Edits to a nanobody against the molybdopterin synthase sulfur carrier subunit

The surface that the binder covers on the target, the molybdopterin synthase sulfur carrier subunit from Acidobacteriota, combines an edge of strand, a loop and a helix. The strand residues Glu20 to Leu24 lead into an acidic loop, Asp25 to Ala28; the helix residues Asp32, Glu35, His36, Ser39 and Arg40 lie alongside, with Arg2 and Arg17 nearby. This small protein carries the sulfur used to build molybdopterin.

Target sequence: MRVQVLFFGVLRDLVGRASETLELDEDATVADVLEHYQSRIPKIREMLPSLALSVNQHYSGPGAVLGNGDEVALLPPVSGGACR

The binder is a nanobody, numbered here sequentially along its chain.

Starting binder sequence: DVQLVESGGGLVNPGGSLRLSCAASGRSFSTRAMGWFRQAPGKEREFVVAISSGGRTTDAVSLEGRFTISRDNAKNTVYLQINSLRPEDTAVYYCASPASAPRVIPLDAEGYDYWGQGTLVTVSS

Here is the predicted structure of the unmutated complex.
Amino acid sequence: MRVQVLFFGVLRDLVGRASETLELDEDATVADVLEHYQSRIPKIREMLPSLALSVNQHYSGPGAVLGNGDEVALLPPVSGGACR
Amino acid sequence: DVQLVESGGGLVNPGGSLRLSCAASGRSFSTRAMGWFRQAPGKEREFVVAISSGGRTTDAVSLEGRFTISRDNAKNTVYLQINSLRPEDTAVYYCASPASAPRVIPLDAEGYDYWGQGTLVTVSS
Repeated sequence: MRVQVLFFGVLRDLVGRASETLELDEDATVADVLEHYQSRIPKIREMLPSLALSVNQHYSGPGAVLGNGDEVALLPPVSGGACR
Repeated sequence: DVQLVESGGGLVNPGGSLRLSCAASGRSFSTRAMGWFRQAPGKEREFVVAISSGGRTTDAVSLEGRFTISRDNAKNTVYLQINSLRPEDTAVYYCASPASAPRVIPLDAEGYDYWGQGTLVTVSS
């Protein structure tokens, strides 16, 4: 299945793009998406405890199972409008 | 910690077929996704096809299923079968592998950490 990953704030700068597309196994979860990005960009691993996660514009946890065409957003913490 | 070497490129006639090989060195081949990209002269590198560690494949929709990937974990080798070759398929073809978890196949070049040197495929006009 294919999912789109959206990056906001500092994550957009770290990844270098606003979105990417991943092909996942059928029973994959948001945690699998996070593992990919923290392996690729180690600084993202440091941010994981503070990230908010959404699937199709609904806040979610790392254990959420993904479906084809889902939109996963990685949302950095908000502190008064400035990215930390 | 992975080295990738492509081979099998060359000059082919339109409508022909070609099989490219990618030999991987390193200890973790069987746990990695593998992909093929290509770069035509004056263009950016584009995704062609990829295979997960478990053998599941995905391809670029624009290529109309003409490109098939397979892997042989015993030989640490990935293959690209190209059928119905067209002049626009002329490009340097790259084998690539991400450092990502085995359940994820990136469809963008930025998701790949290891790249081969490339092998040139030329389709005569």

In the starting model, CDR3 of the binder supplies most contacts. Its Arg103, Ile105 and Leu107 pair backbone to backbone with target Asp25, Glu23 and Thr21, while Val104 and Pro106 pack on the target's nonpolar and helical residues. Binder Asp108 and Glu110 form salt bridges with target Arg17. From CDR2, Arg56 and Thr58 reach target Glu23. All structures and binding effects described here are computed predictions, not measurements. Each trial is compared with the parent, the best design so far; an edit enters the parent only if it is predicted to improve binding.

The first trial combines T58I in CDR2 with G111A in CDR3. Upon these edits, the complex with the target is predicted to form far less readily, and the parent stays as it is. Thr58 hydrogen-bonds to target Arg2 and Glu23; Ile58 still packs on both but cannot hydrogen-bond through its side chain. Position 111 has only slight contact with the target before and after. The lost polar contacts may contribute, but the trial does not separate the two edits.

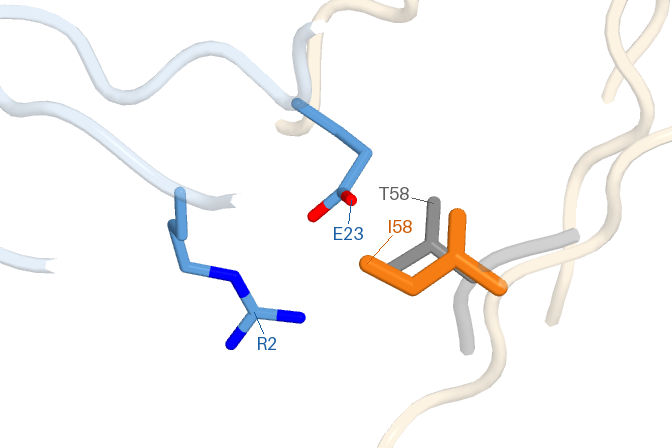
Close-up of T58I with target residues Arg2 and Glu23; the old side chain is gray, the new one orange and the target blue. These views use one predicted model apiece and draw its polar contacts as dashes; the text goes by what most predictions agree on, which may be fewer bonds.

The second trial tests R56S in CDR2. The binder bearing R56S is predicted to stick to the target worse than the parent, so Arg56 is kept. Arg56 forms salt bridges with target Glu23 and Asp25, whereas Ser56 makes no lasting contact. Binder Ser100 gains a hydrogen bond to target His36, and Asp108 loses its packing on Glu20. Losing a positive charge that faces two acids probably accounts for the decline.

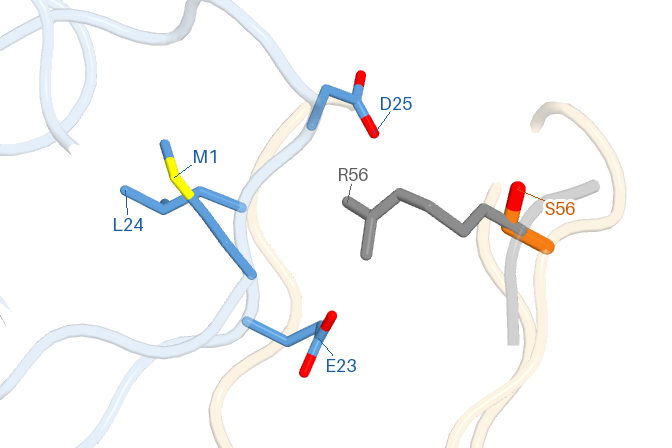
Close-up of R56S with target residues Met1, Glu23, Leu24 and Asp25.

In the third trial, it is A99P in CDR3 that is being evaluated, and the resulting binder is predicted to be a tighter binder of the target than the parent. The edit is carried forward. Ala99 has no lasting target contact, while Pro99 packs on Ser39 and Arg40 of the target helix. Proline's larger nonpolar surface is a likely reason for the gain.

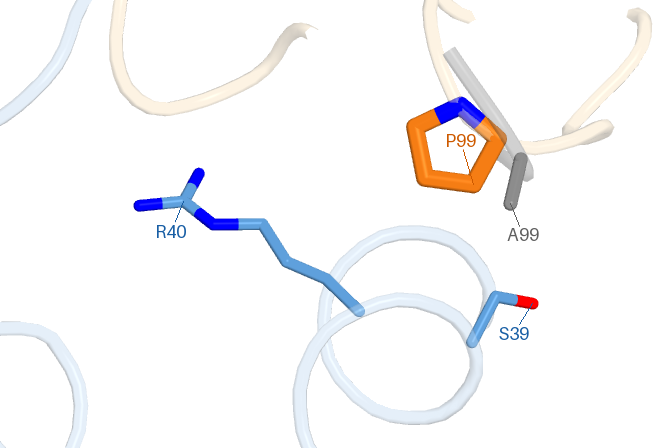
Close-up of A99P with target residues Ser39 and Arg40.

The fourth trial assesses the P98V variant, next door in CDR3, and its binding to the target is predicted to be stronger than that of the parent. Val98 joins Pro99 in the parent. Pro98 lacks a lasting contact; Val98 packs on target Arg40, and binder Ser100 now hydrogen-bonds to target His36. In exchange, Thr58 loses its hydrogen bonds to Arg2 and Glu23, and Asp59 loses a backbone hydrogen bond to Arg2. The new CDR3 contacts perhaps outweigh those CDR2 losses.

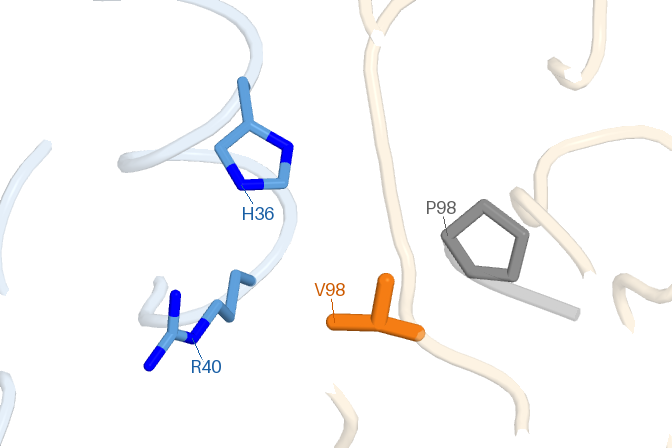
Close-up of P98V with target residues His36 and Arg40.

The fifth trial is L107G in CDR3. Upon L107G, the complex with the target is predicted to form far less readily, and Leu107 stays. In the parent, Leu107 packs on target Arg2, Thr21, Leu22 and Glu23 and pairs with Thr21 through its backbone. Gly107 is not placed with confidence, so no new contacts can be assigned to it. Glycine has no side chain to replace leucine's nonpolar bulk, which likely matters here.

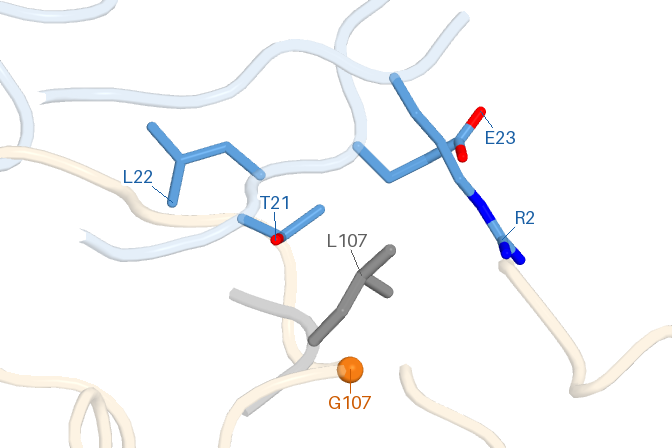
Close-up of L107G, with the variant laid onto the earlier design's pose, and target residues Arg2, Thr21, Leu22 and Glu23.

The sixth trial pairs P106V with D113E, both in CDR3. The binder bearing these edits is predicted to stick to the target worse than the parent, and neither is kept. Pro106 packs on target His36, while Val106 has only marginal contact there. Asp113 lies at the fringe near target Arg40, and Glu113 loses even that. Ile105 gains packing on Glu23, but Arg103 loses its salt bridge with Asp25, Val104 its packing on Asp32, and Leu107 its backbone pairing with Thr21. These losses fit the decline, though they cannot be assigned to either edit.

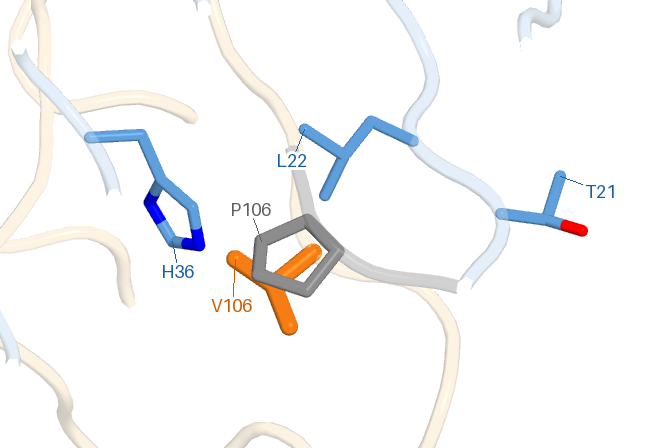
Close-up of P106V with target residues Thr21, Leu22 and His36.

In the seventh trial, it is R32L in CDR1 together with T58I in CDR2 that is being evaluated, and the resulting binder is predicted to be a tighter binder of the target than the parent. Both edits are carried forward. Residue 32 has no lasting target contact in either form, and residue 58 packs on target Glu23 in both. Elsewhere, Pro106 gains packing on Leu22 and Glu110 a backbone hydrogen bond to Arg40, while Pro99 loses its packing on Arg40 and Asp108 comes near the like-charged Glu20. The direct contacts do not explain the gain, nor show which edit brings it.

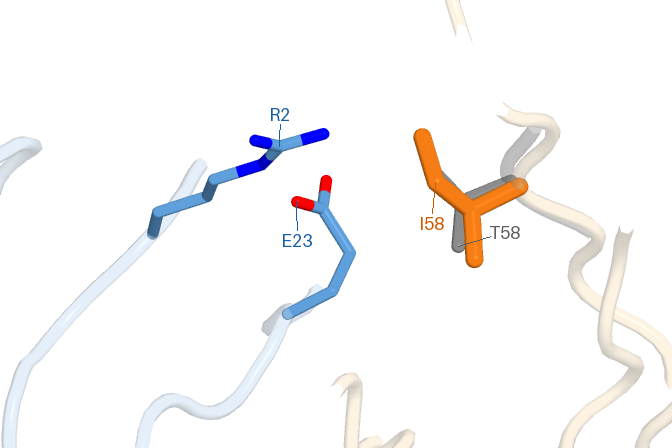
Close-up of T58I with target residues Arg2 and Glu23.

The eighth trial joins P102Q and P106I in CDR3, and the binding of this variant to the target is predicted to be weaker than that of the parent, which is unchanged. Position 102 makes only slight contact, near target Glu35 as proline and near Asp25 as glutamine. Pro106 packs on target Leu22 and His36; Ile106 keeps only His36. As with P106V and D113E, Arg103 loses its salt bridge with Asp25, Val104 its packing on Asp32 and Leu107 its pairing with Thr21. Proline's rigid shape may suit position 106, but both trials there carry a second edit.

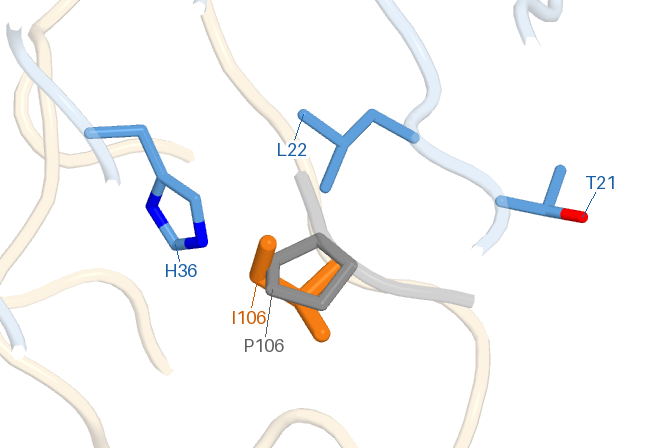
Close-up of P106I with target residues Thr21, Leu22 and His36.

The ninth trial is Y112D in CDR3. Upon Y112D, the complex with the target is predicted to form far less readily, and Tyr112 remains. Tyr112 has only a slight contact with target Arg40, and Asp112 has none that lasts. Further off, Pro106 loses its packing on Leu22 and Asp113 its packing on Arg40, while Asp108 is no longer close to Glu20. Tyrosine's large aromatic ring may help support the loop, since its direct contact is too small to explain the size of the drop.

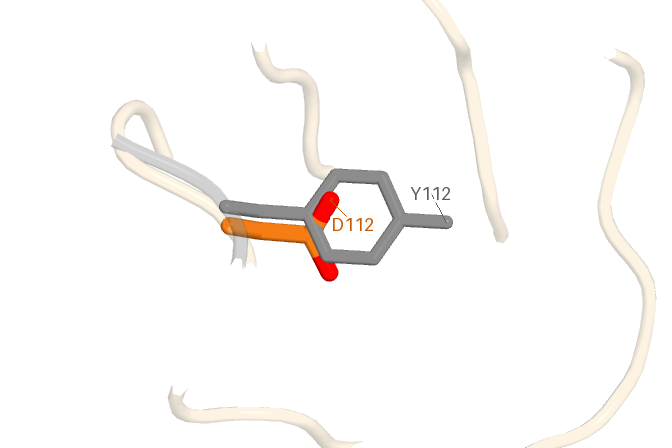
Close-up of Y112D, where no target residue is close enough to be drawn.

The tenth trial is R56K in CDR2. The binder bearing R56K is predicted to stick to the target about as well as the parent, so the parent stands. Arg56 forms salt bridges with target Glu23 and Asp25 and a side-chain hydrogen bond to the backbone of Leu24. Lys56 packs on all three residues but keeps only the salt bridge with Asp25. The retained positive charge probably preserves most of the benefit.

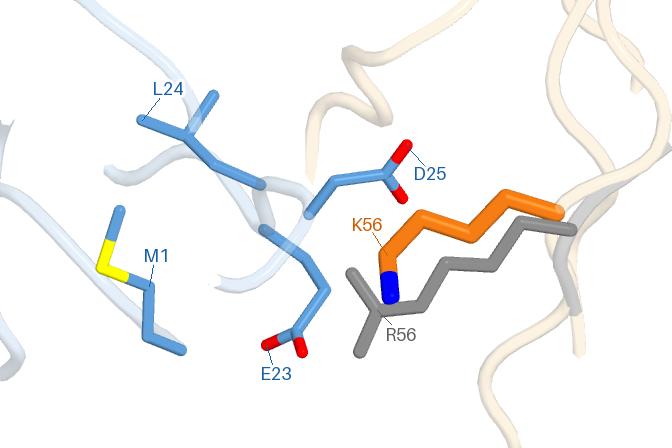
Close-up of R56K with target residues Met1, Glu23, Leu24 and Asp25.

In the eleventh trial, it is R56S with I58T, both in CDR2, that is being evaluated, and the resulting binder is predicted to be about as tight a binder of the target as the parent, which is retained. Ser56 gives up the salt bridges but hydrogen-bonds to target Asp25, and Thr58 packs on target Glu23 as Ile58 does. That new hydrogen bond may soften the loss of charge. R56S was predicted to be harmful in the starting design, so its cost seems to depend on the surrounding residues.

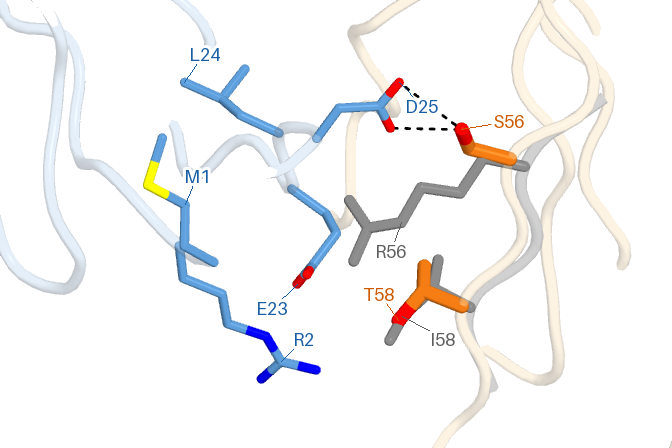
Close-up of R56S and I58T with target residues Met1, Arg2, Glu23, Leu24 and Asp25.

The twelfth trial assesses the D108A variant in CDR3, and its binding to the target is predicted to be about on par with that of the parent. The parent keeps Asp108. This residue forms a salt bridge with target Arg17 and a side-chain hydrogen bond to the backbone of Thr21, yet lies close to the like-charged Glu20. Ala108 retains only a faint contact with Arg17, and Glu110 loses its own salt bridge there. Relief from repulsion by Glu20 may offset the lost attraction.

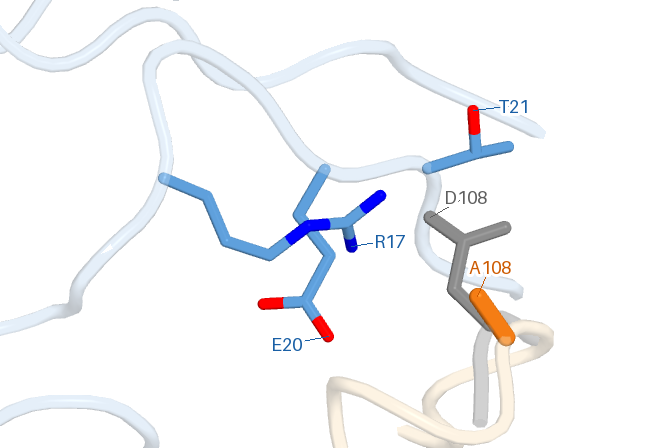
Close-up of D108A with target residues Arg17, Glu20 and Thr21.

The thirteenth trial is S100E in CDR3. Upon S100E, the complex with the target is predicted to form far less readily, and Ser100 stays. Ser100 hydrogen-bonds to target His36; Glu100 makes no lasting contact. Nearby, Pro99 loses its packing on Ser39, Ala101 on His36 and Val104 on Asp32. Glutamate is larger than serine and charged, so it may not fit this closely packed stretch.

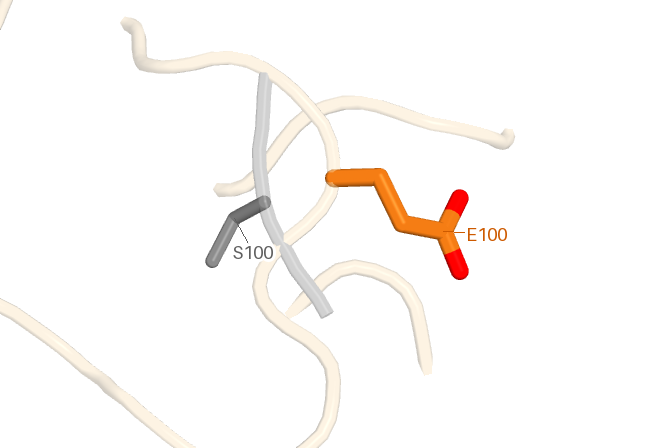
Close-up of S100E, with the old binder laid onto the new pose; no target residue is close enough to be drawn.

The fourteenth trial combines S100V and V104I in CDR3. The binder bearing both is predicted to stick to the target far worse than the parent, and neither is adopted. Val100 packs on target His36 but cannot replace serine's side-chain hydrogen bond. Ile104 still packs on Leu22, Leu24 and His36, but not on Asp32. Pro99 also loses Ser39, and Ala101 loses Glu35 and His36. Added bulk at both positions may disturb the fit, but their effects are not separated.

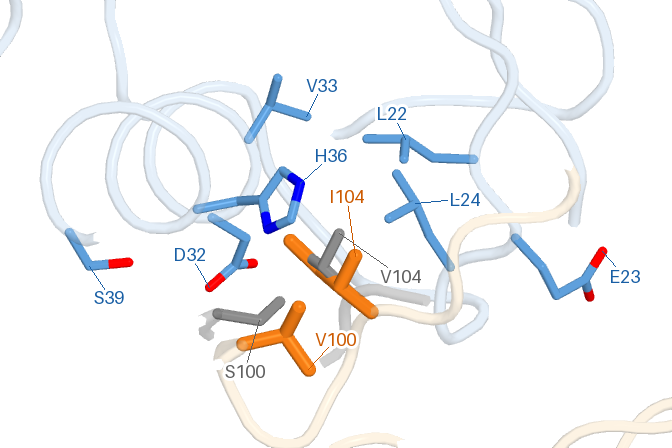
Close-up of S100V and V104I with target residues Leu22, Glu23, Leu24, Asp32, Val33, His36 and Ser39.

In the fifteenth trial, it is V98L in CDR3 that is being evaluated, and the resulting binder is predicted to be a far looser binder of the target than the parent, so Val98 remains. Both side chains pack on target Arg40. The differences lie elsewhere: Pro99 loses its packing on Ser39, Val104 on Asp32 and Leu107 on Leu22. Leucine's slightly greater size may upset the neighboring contacts even though its own is kept.

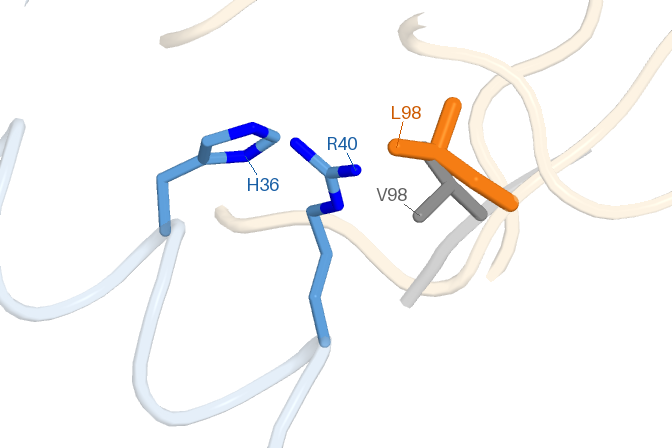
Close-up of V98L with target residues His36 and Arg40.

The sixteenth trial assesses the G111D variant in CDR3, and its binding to the target is predicted to be far weaker than that of the parent, which keeps Gly111. Gly111 lies at the margin of target Glu20 and Arg40; Asp111 brings a like charge close to Glu20. Ile105 gains packing on Glu23 and Glu110 a backbone hydrogen bond to Arg17, but Arg56 loses its salt bridge with Glu23, Arg103 its salt bridge with Asp25, and Val104 its packing on Asp32. Repulsion may contribute here, though it could not explain the earlier poor result that included G111A.

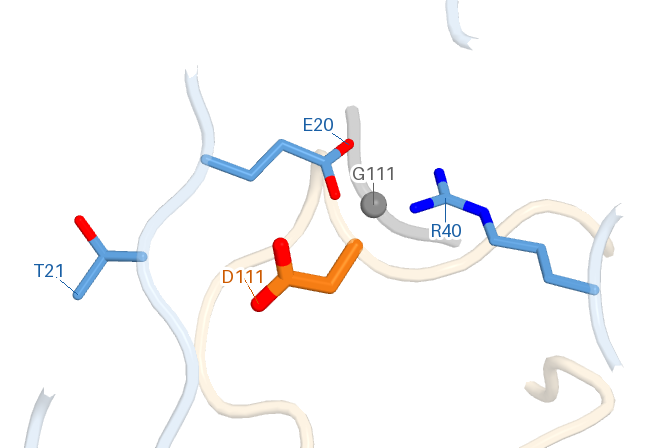
Close-up of G111D with target residues Glu20, Thr21 and Arg40.

The seventeenth trial joins S100Q and L107D in CDR3. Upon these edits, the complex with the target is predicted to form far less readily, and the parent is unchanged. Ser100 gives up its hydrogen bond to target His36, and Leu107 its packing on Arg2, Leu22 and Glu23 and its backbone pairing with Thr21. Neither new residue is placed with confidence. A charged aspartate is a poor substitute for nonpolar leucine, a likely factor, but the share due to S100Q is unknown.

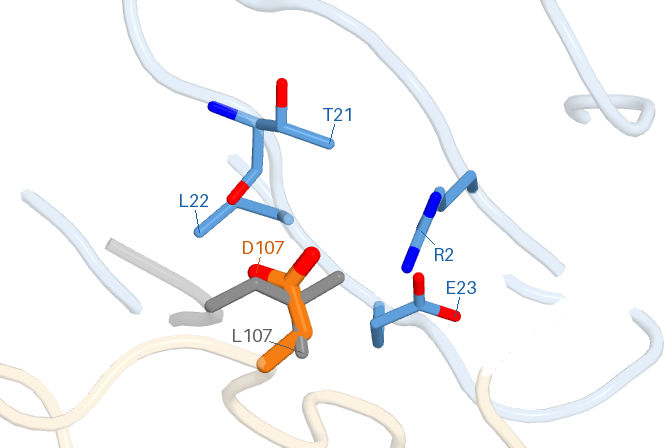
Close-up of L107D with target residues Arg2, Thr21, Leu22 and Glu23.

The eighteenth trial is I105V in CDR3. The binder bearing I105V is predicted to stick to the target worse than the parent, and Ile105 is kept. Both residues pair with target Glu23 through their backbones, and Arg56 even gains packing on Leu24. The listed contacts therefore do not explain the decline; valine's smaller nonpolar side chain is one possible cause.

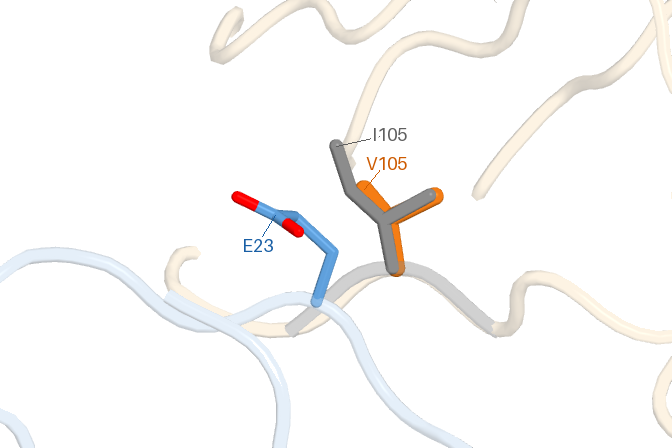
Close-up of I105V with target residue Glu23.

In the nineteenth trial, it is R103K in CDR3 that is being evaluated, and the resulting binder is predicted to be about as tight a binder of the target as the parent, which stays in place. Arg103 forms salt bridges with target Asp25 and Asp32 and a side-chain hydrogen bond to the backbone of Glu26. Lys103 loses these but forms a salt bridge with Asp27, and the backbone pairing with Asp25 persists. Either positive charge appears to suit this acidic loop.

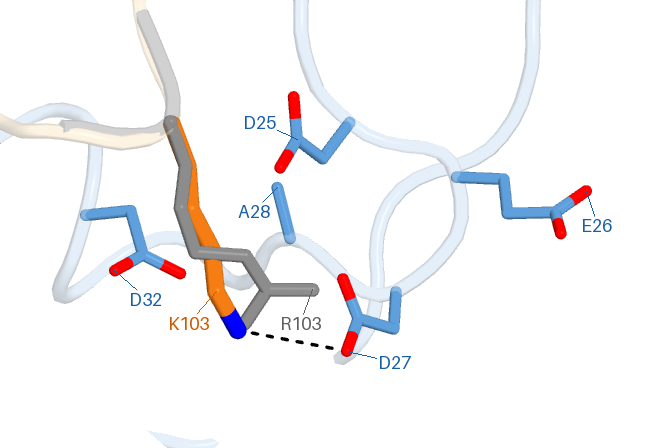
Close-up of R103K with target residues Asp25, Glu26, Asp27, Ala28 and Asp32.

The best design overall is thus the parent formed in the seventh trial, which carries R32L, T58I, P98V and A99P. It is predicted to bind far more strongly than the starting binder.

Final binder sequence: DVQLVESGGGLVNPGGSLRLSCAASGRSFSTLAMGWFRQAPGKEREFVVAISSGGRTIDAVSLEGRFTISRDNAKNTVYLQINSLRPEDTAVYYCASVPSAPRVIPLDAEGYDYWGQGTLVTVSS

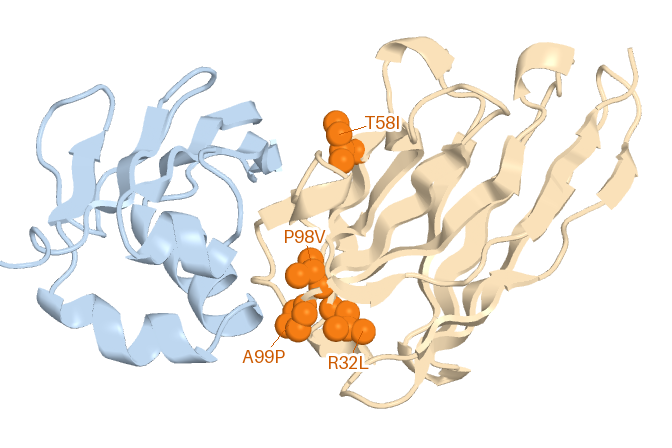
The whole final complex, with the target pale blue, the binder pale orange and the side chains that differ from the start shown as orange spheres.

For this target, the predictions favor a CDR3 that pairs with the strand around Thr21 to Asp25 while packing against the helix. Position 107 wants a nonpolar side chain such as leucine; glycine fares far worse, as does aspartate in a paired trial. Isoleucine is favored over valine at 105. At 106, proline is the safer choice, although both alternatives were tested alongside other edits. Facing the helix, valine at 98 and proline at 99 are favored, and leucine at 98 is best avoided. Serine suits position 100, where every trial of a larger replacement fares far worse, though only glutamate was tested alone.

Opposite the acidic loop, position 103 accepts arginine or lysine. A positive charge is also a sound choice at 56, but serine there is tolerated in one context and not in another. Asp108 appears dispensable despite its contacts with Arg17. Gly111 and Tyr112 are best left alone: they touch the target little, yet aspartate at either is predicted to be very costly. The benefit of Leu32 and Ile58 is established only for the pair. Overall, the predictions advise against placing new acids in CDR3 and against judging an edit only by the contacts of the residue it changes.